Antibody Fv recognition of snaclec EMS16 subunit beta-like

The target is snaclec EMS16 subunit beta-like, from Doryrhamphus excisus: MKDNGVCCPEGWTQLNDRCYIVQSDRRNFSDAESICNIIGGNLASIRDAVENVVVFQLAQSENEIPAWIGLHNAFDDGMLFWTDGTVFDFSALVDPFSPGASCAVMGTAFWSAQSCGLELPFVCLRESSCYKK

The starting Fv, with heavy (HC) and light (LC) chains each numbered sequentially: VH: QVQLKESGPGLVAPSQSLSITCTVSGFPLSNYAVNWVRQPPGKGLEWLGMIALMGFTAYNSALKSRLSISKDNSKSQVFLKMNSLHTDDTARYYCARLQKYSMKYWGQGTTLTVSS VL: DIQMTQSPASLSASVGETVTITCRASGNVYIYLAWYQQKQGKSPQLLVYYASDLADGVPSRFSGSGSGTQYSLKINSLQPEDFGSYYCQHSFDGSWTFGGGTKLEIK

A model of the two together, with the target as the first chain:
């Protein structure tokens, strides 16, 4: 359902109930998350194949690949979480997480584990103000 | 040690379906993506598709309508199914474990002959 | 889909020579490019991943290079065990296509 108001902030790309923006600054994972929080969102979570394609194409079109997304092994216990609290039930991960590689990178349309200290561009996500469930 | 082994029917008639099983050992299938690759006699390698850790699949776009990849983590098995076989599908079929966007560990391959 | 054009299709060389095999991608594959060696009757073996990183156990006479759409595998001081077929593959987008292969034969 569409409203006549502004659905995403200027410069953000809308898909359904979500807004995305690529950040070209190169930051480690925690700093990237903090920057996304400051602009009202989180590192991007991805719920399905459609969101995955859109986020990938957006980062690719900005020539900001590889990029951080919000998946990580927060407690080093093998459990994976999105920083925004979205349920982790869709995954395009093709490399396992391991000690020293606990944060997820979108390097292609697939994801891999990487050192959380690596400085990369990143994708932020926030909720669209116009979308109705 | 990491091992992958393909098993299949060997000989199949045209128009029928192929089912090949990749049985893996030495790693949990829930933690690694597995690729399928084939090689017709005397020809090059052709990527068929893969299944990622949690079941996401991708396929060679030219073959996508005829391919299905699935797995059973508890049995350590990955399955390749291909419908509507042609004689051009005669090849050696490999499964391989993905790591760092590449395939270090390969099965020995199994030969499929499609002939009437 | 991104197509990989591998050249040459065949190459004859002597032990001790240095050879270079190239792959050209129809679109940017960044670092997502691998090289494989296949000896007759055997499964492929990984040589290089991420365009330039040697896989474990691969001799240092092998090296990969390139970015964007141009990639190369260089083999310094060929040894008898290096003869066989070589393939590049991208793992970036769409279908993860292989190059057509290069058959390296003893001269």
């Amino acid at each position: 359902m569409k409203d006549n108001g502004v659905c995403c902030p200027e410069g953000w790309t809308q898909l359904n109930d979500r807004c995305y923006i690529v950040q070209s600054d190169r930051r480690n994972f925690s700093d990237a998350e903090s920057i996304c929080n400051i602009i009202g969102g989180n590192l991007a979570s991805i719920r399905d194949a459609v969101e995955n394609v859109v986020v990938f194409q957006l980062a690719q079109s900005e020539n900001e690949i590889p990029a951080w997304i919000g998946l990580h092994n927060a407690f080093d216990d093998g459990m994976l979480f999105w920083t925004d609290g979205t349920v982790f039930d869709f995954s395009a991960l093709v490399d396992p997480f391991s000690p020293g590689a606990s944060c997820a990178v979108m390097g292609t349309a697939f994801w891999s584990a990487q050192s959380c200290g690596l400085e990369l561009p990143f994708v932020c996500l926030r909720e669209s103000s116009c979308y109705k469930k | 040690q990491v091992q992958l082994k393909e098993s299949g029917p060997g000989l199949v008639a045209p128009s029928q379906s192929l089912s090949i099983t990749c049985t893996v050992s030495g790693f949990p299938l829930s933690n690694y993506a597995v690729n399928w690759v084939r090689q017709p006699p005397g020809k090059g390698l052709e990527w068929l598709g893969m299944i990622a850790l949690m079941g996401f699949t991708a396929y060679n776009s030219a073959l996508k309508s005829r391919l299905s990849i699935s797995k059973d983590n508890s049995k350590s098995q990955v399955f390749l199914k291909m419908n509507s076989l042609h004689t051009d599908d005669t090849a050696r079929y490999y499964c391989a474990r993905l790591q760092k966007y590449s395939m270090k560990y390969w099965g020995q391959g199994t030969t499929l002959t499609v002939s009437s | 889909d991104i197509q990989m054009t591998q050249s040459p299709a065949s190459l004859s060389a002597s032990v001790g020579e240095t050879v270079t095999i190239t792959c050209r991608a129809s679109g940017n594959v960044y670092i997502y490019l691998a090289w494989y060696q296949q000896k007759q009757g055997k499964s492929p073996q990984l040589l290089v991943y991420y365009a330039s990183d040697l896989a474990d156990g691969v001799p240092s006479r092998f090296s990969g290079s390139g970015s964007g759409t141009q990639y190369s595998l260089k083999i310094n001081s060929l040894q008898p065990e290096d003869f066989g077929s070589y393939y590049c593959q991208h793992s970036f987008d769409g279908s993860w296509t292989f190059g057509g292969g290069t058959k390296l034969e003893i001269k």

All structures and binding outcomes here come from computation rather than measurement.

1. As a variant of the starting design, HC p.Leu98Val is predicted to be a far weaker binder. In CDR-H3, Leu98 rests against target Val94. The shorter valine may fail to reach it, but the variant has no reliable modelled pose to confirm this. The starting design remains the incumbent.

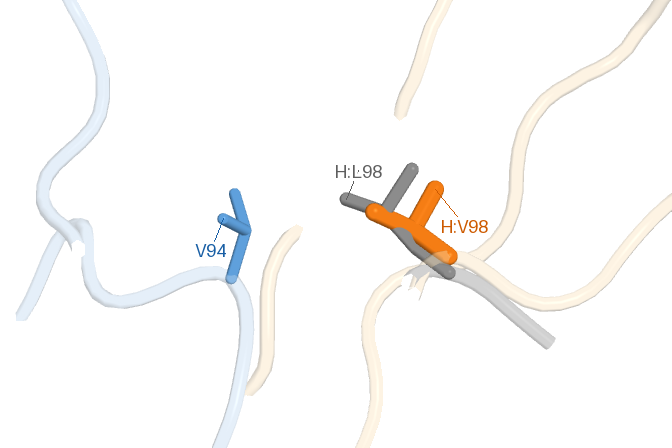
HC p.Leu98Val beside target Val94, with the old side chain gray, the new one orange and the target blue. The close-ups each come from a single predicted structure, whose polar contacts are dashed; a bond that most other predictions lack is treated as absent in the text.

2. HC p.Tyr32Arg is a predicted gain for binding. Arginine lies against target Pro96, as the CDR-H1 tyrosine does, while a backbone hydrogen bond between HC Lys100 and target Asp95 disappears. A positive charge may suit the neighbourhood of that aspartate, but no salt bridge appears and the contacts leave the gain unexplained. The edit is carried forward.

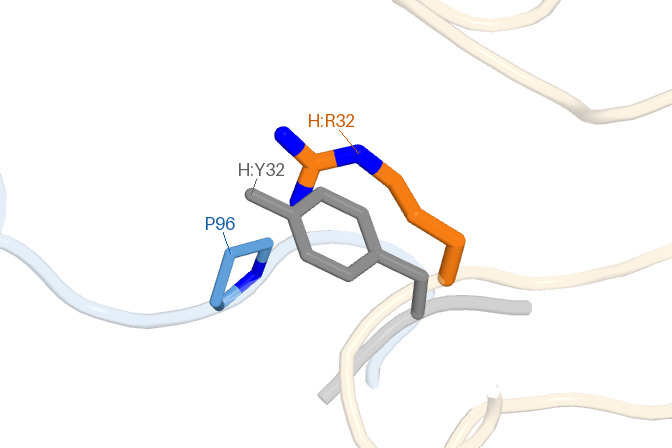
HC p.Tyr32Arg beside target Pro96.

3. In the HC p.Met54Ala variant, computed recognition of the target is essentially unchanged. Met54 in CDR-H2 covers target Phe88 and Ser91, whereas alanine only grazes Ser91. New contacts, from HC Ala52 to target Phe110 and LC Tyr30 to target Ile65, may compensate, or the methionine may contribute little. The incumbent keeps Met54.

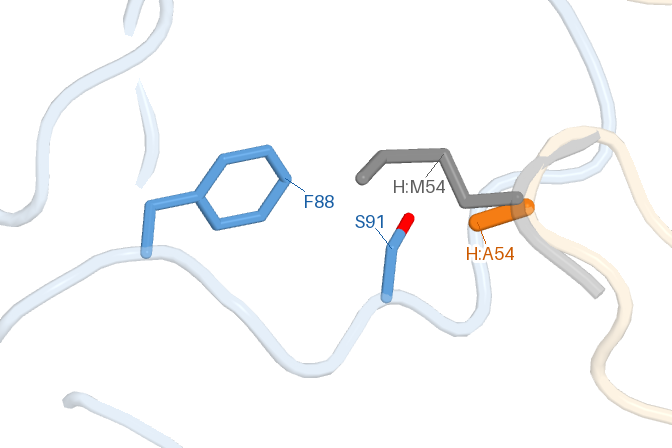
HC p.Met54Ala with target Phe88 and Ser91.

4. The HC p.Phe56Leu variant is expected to bind more tightly than the incumbent. Both side chains at this CDR-H2 position meet target Phe90, Ala92 and Phe110, suggesting that the patch needs nonpolar bulk but accommodates a branched chain better than a ring. Elsewhere, LC Tyr30 gains contact with target Ile65, and LC Asp93 leaves target Phe56. This variant becomes the incumbent.

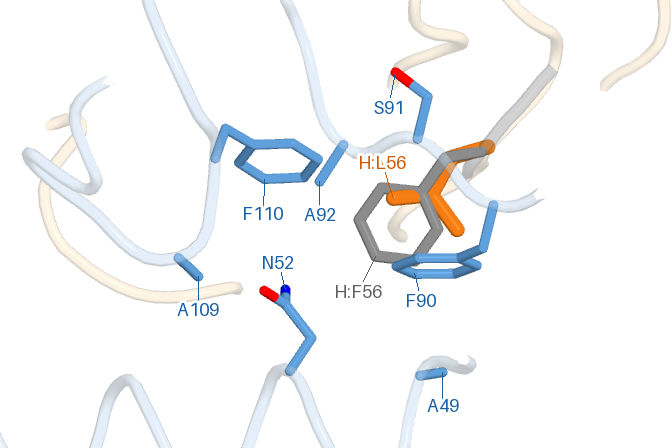
HC p.Phe56Leu among target residues including Phe90, Ala92 and Phe110.

5. Relative to the incumbent, HC p.Tyr101Glu is modelled as a far weaker binder. Tyr101 in CDR-H3 fits against target Val94, Thr108 and Ser112 and hydrogen-bonds to the backbone of target Phe110. Glutamate merely skims this surface and loses the bond, while LC Tyr32 parts from target Thr108. Gains elsewhere, including the restored bond between HC Lys100 and target Asp95, apparently cannot replace the ring and its hydroxyl. Tyrosine stays.

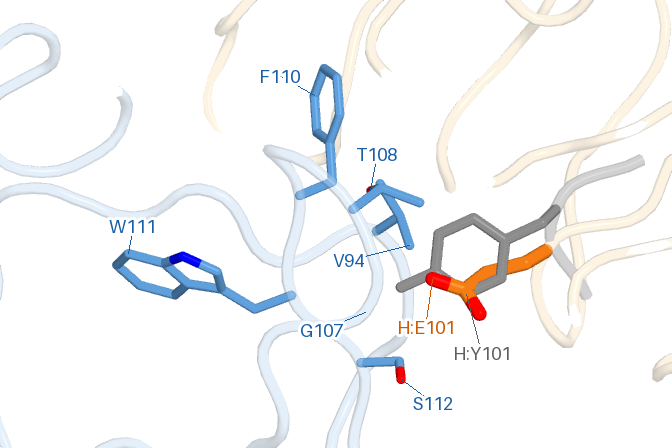
HC p.Tyr101Glu with target Val94, Thr108, Phe110 and Ser112.

6. HC p.Tyr101Ala is a large predicted loss for binding. No dependable pose emerges, so its contacts are unknown. A methyl group can supply neither the tyrosine's broad surface nor its hydrogen bond, which suggests that removing them is costly even without adding a charge. The incumbent stands.

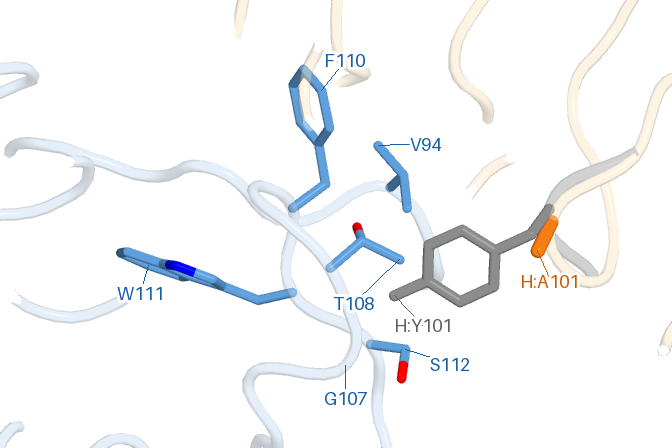
HC p.Tyr101Ala laid onto the earlier design's pose, near target Val94, Thr108, Phe110 and Ser112.

7. In the HC p.Tyr101Trp variant, predicted recognition is poorer. Tryptophan contacts target Val94, Thr108, Phe110 and Ser112 but lacks tyrosine's hydrogen bond to the Phe110 backbone. The loss is smaller than with glutamate or alanine, so aromatic packing probably supplies part of what the site needs, and tyrosine's shape and hydroxyl the rest. The edit is dropped.

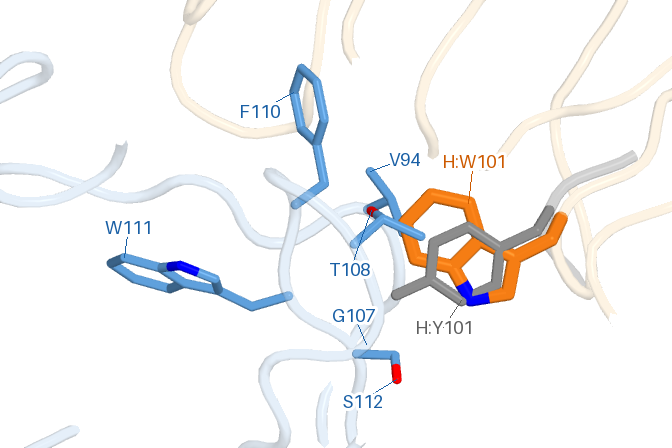
HC p.Tyr101Trp with target Val94, Thr108, Phe110 and Ser112.

8. The LC p.Tyr30Phe variant is computed to bind about as tightly as the incumbent. Tyr30 in CDR-L1 hydrogen-bonds to target Asn63 and leans on Ile65; phenylalanine touches both without the bond. Although other contacts also shift, this hydroxyl appears dispensable, perhaps because bonding to the target offers little over bonding to water. The incumbent retains Tyr30.

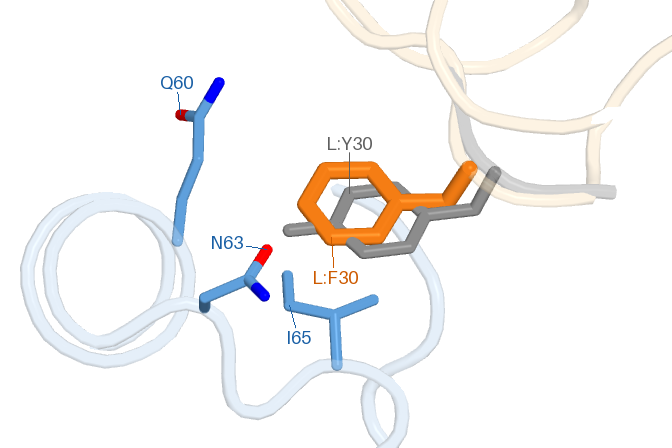
LC p.Tyr30Phe with target Gln60, Asn63 and Ile65.

9. As a variant of the incumbent, HC p.Ala52Leu + LC p.Asn28Leu is predicted to be a stronger binder. In CDR-H2, Ala52 only brushes target Leu93 and Val94, whereas leucine settles against Ala92, Val94 and Phe110. LC Asn28 grazes target Asn63, and its replacement makes no lasting contact. HC Tyr101 gains a hydrogen bond to target Thr108 and HC Leu53 reaches target Asp95, while HC Ala33 and Leu56 lose target Val94 and Phe110, respectively. Better filling of the nonpolar patch is a plausible cause, but neither edit is tested alone. Both are carried forward.

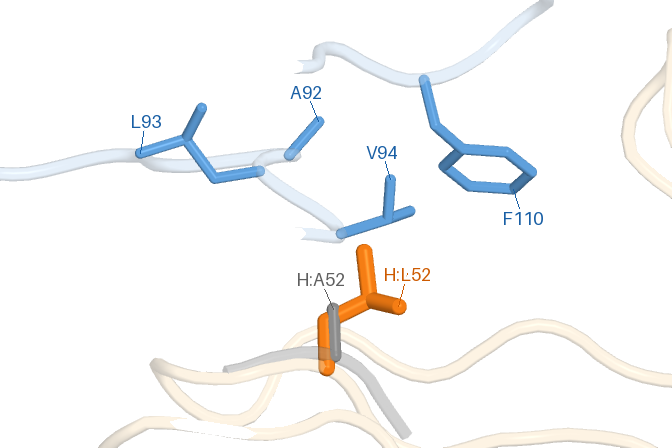
HC p.Ala52Leu with target Ala92, Leu93, Val94 and Phe110.

10. HC p.Leu53Asn is a computed loss for binding. Leu53 in CDR-H2 lies along target Val94, Asp95 and Pro96, while the polar asparagine makes only glancing contact with Ser91 and Leu93. A salt bridge forms between HC Arg32 and target Asp95, but seemingly does not repay the lost packing. Leucine stays.

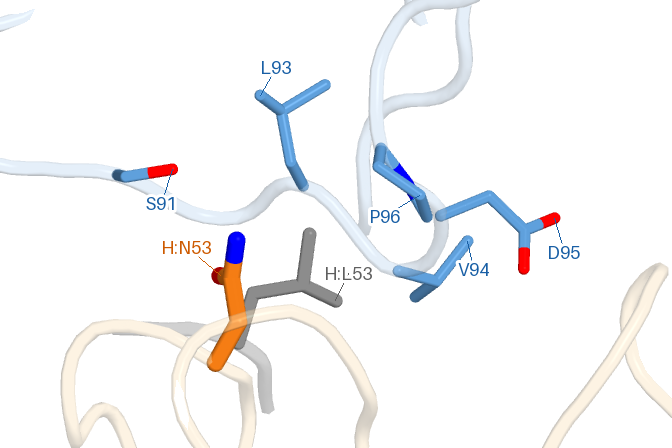
HC p.Leu53Asn with target Ser91, Leu93, Val94, Asp95 and Pro96.

11. In the LC p.Gly94Glu variant, modelled recognition is better. Gly94 in CDR-L3 scarcely reaches target Ala109 and Phe110, and glutamate adds only a faint touch on target Val53. Nearby, LC Phe92 loses contact with target Ile65. These changes do not explain the improvement. The variant becomes the incumbent.

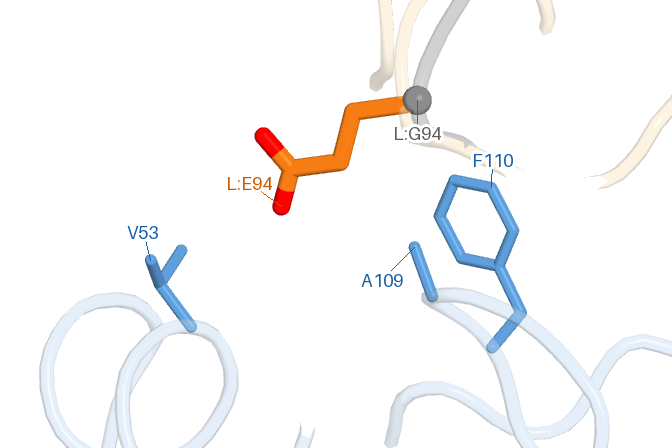
LC p.Gly94Glu with target Val53, Ala109 and Phe110.

12. The HC p.Ala58Asp + LC p.Phe92Asn variant is expected to bind far less tightly than the incumbent. Phe92 in CDR-L3 presses against target Phe56, Gln60 and Thr108, and its backbone hydrogen-bonds to that of target Ala109; asparagine retains only marginal contacts. In CDR-H2, Asp58 meets target Phe110 as alanine does, but puts a charge against a nonpolar ring. The bond from HC Tyr101 to target Thr108 also disappears. Either edit, or both, could be responsible, and neither is kept.

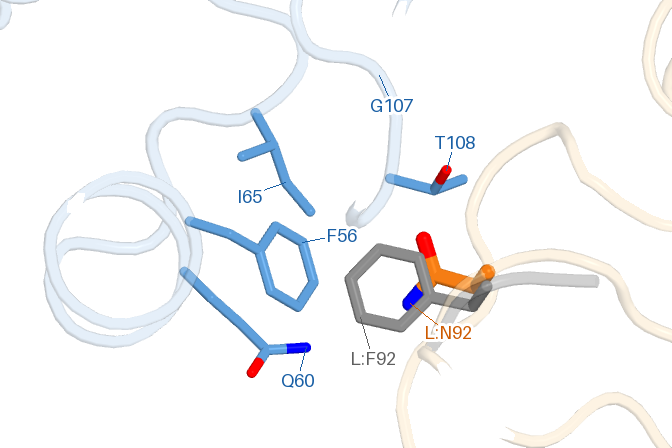
LC p.Phe92Asn with target Phe56, Gln60, Ile65, Gly107 and Thr108.

13. Against the incumbent, LC p.Trp96Val is predicted to be a far weaker binder. Trp96 in CDR-L3 sits against target Phe110, whereas valine has no persistent contact with the target. HC Tyr101 again loses its bond to target Thr108. The large indole probably both reaches the target and supports the surrounding interface. Tryptophan is retained.

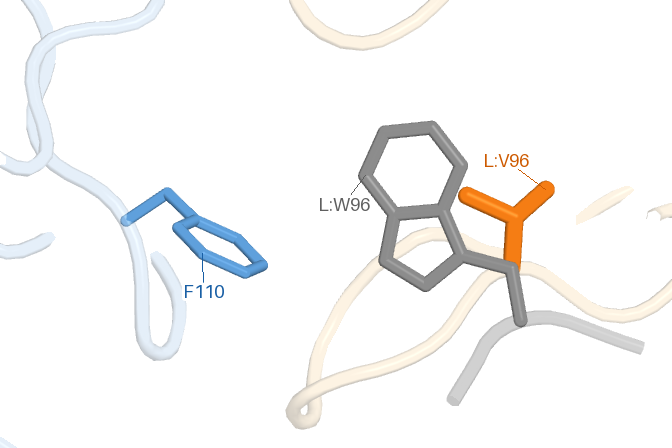
LC p.Trp96Val beside target Phe110.

14. HC p.Leu52Asn is a large modelled loss for binding. Asparagine exchanges leucine's packing against target Ala92, Val94 and Phe110 for hydrogen bonds to the backbone of target Ser91 and Leu93. HC Ala33 and Met50 pick up target Val94, but HC Leu53 leaves target Asp95 and HC Tyr101 loses its bond to target Thr108. Polar bonds appear to be a poor substitute for covering this hydrophobic patch. The incumbent stands.

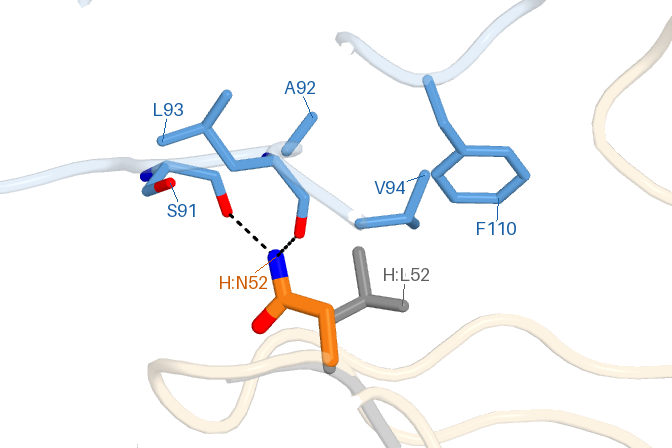
HC p.Leu52Asn with target Ser91, Ala92, Leu93, Val94 and Phe110.

The best design overall is variant 11, which is predicted to bind far better than the start. It carries HC p.Tyr32Arg + HC p.Ala52Leu + HC p.Phe56Leu + LC p.Asn28Leu + LC p.Gly94Glu.

Its sequence is: VH: QVQLKESGPGLVAPSQSLSITCTVSGFPLSNRAVNWVRQPPGKGLEWLGMILLMGLTAYNSALKSRLSISKDNSKSQVFLKMNSLHTDDTARYYCARLQKYSMKYWGQGTTLTVSS VL: DIQMTQSPASLSASVGETVTITCRASGLVYIYLAWYQQKQGKSPQLLVYYASDLADGVPSRFSGSGSGTQYSLKINSLQPEDFGSYYCQHSFDESWTFGGGTKLEIK

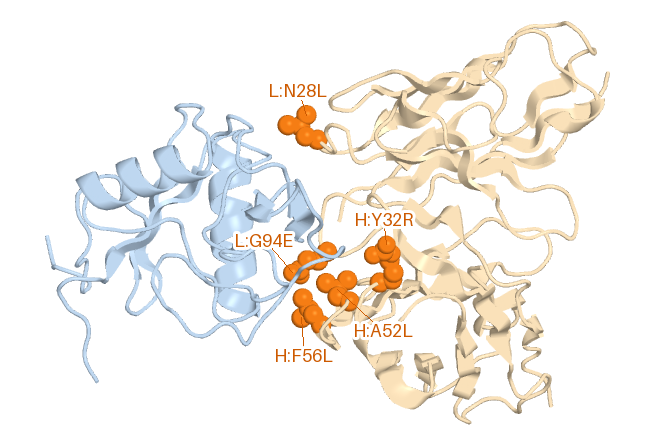
The final complex, with the target pale blue, the binder pale orange and the side chains that differ from the start as orange spheres.

The predictions favor a binder that covers target Val94, Phe110 and their neighbours with nonpolar side chains. Leucine suits HC positions 52, 53, 56 and 98, and tryptophan suits LC 96. HC 101 does best with tyrosine, which combines aromatic packing with hydrogen bonds to target Thr108 and the Phe110 backbone. LC Phe92 and HC Ala58 are worth preserving, although they are tested only together. Arginine at HC 32 and glutamate at LC 94 are favored for unclear reasons, while the separate value of LC Leu28 is unknown. HC 54 tolerates alanine, and LC 30 tolerates phenylalanine. The changes to avoid are those that shrink the central side chains or trade their packing for polar or charged groups, even when a new hydrogen bond or salt bridge comes in return.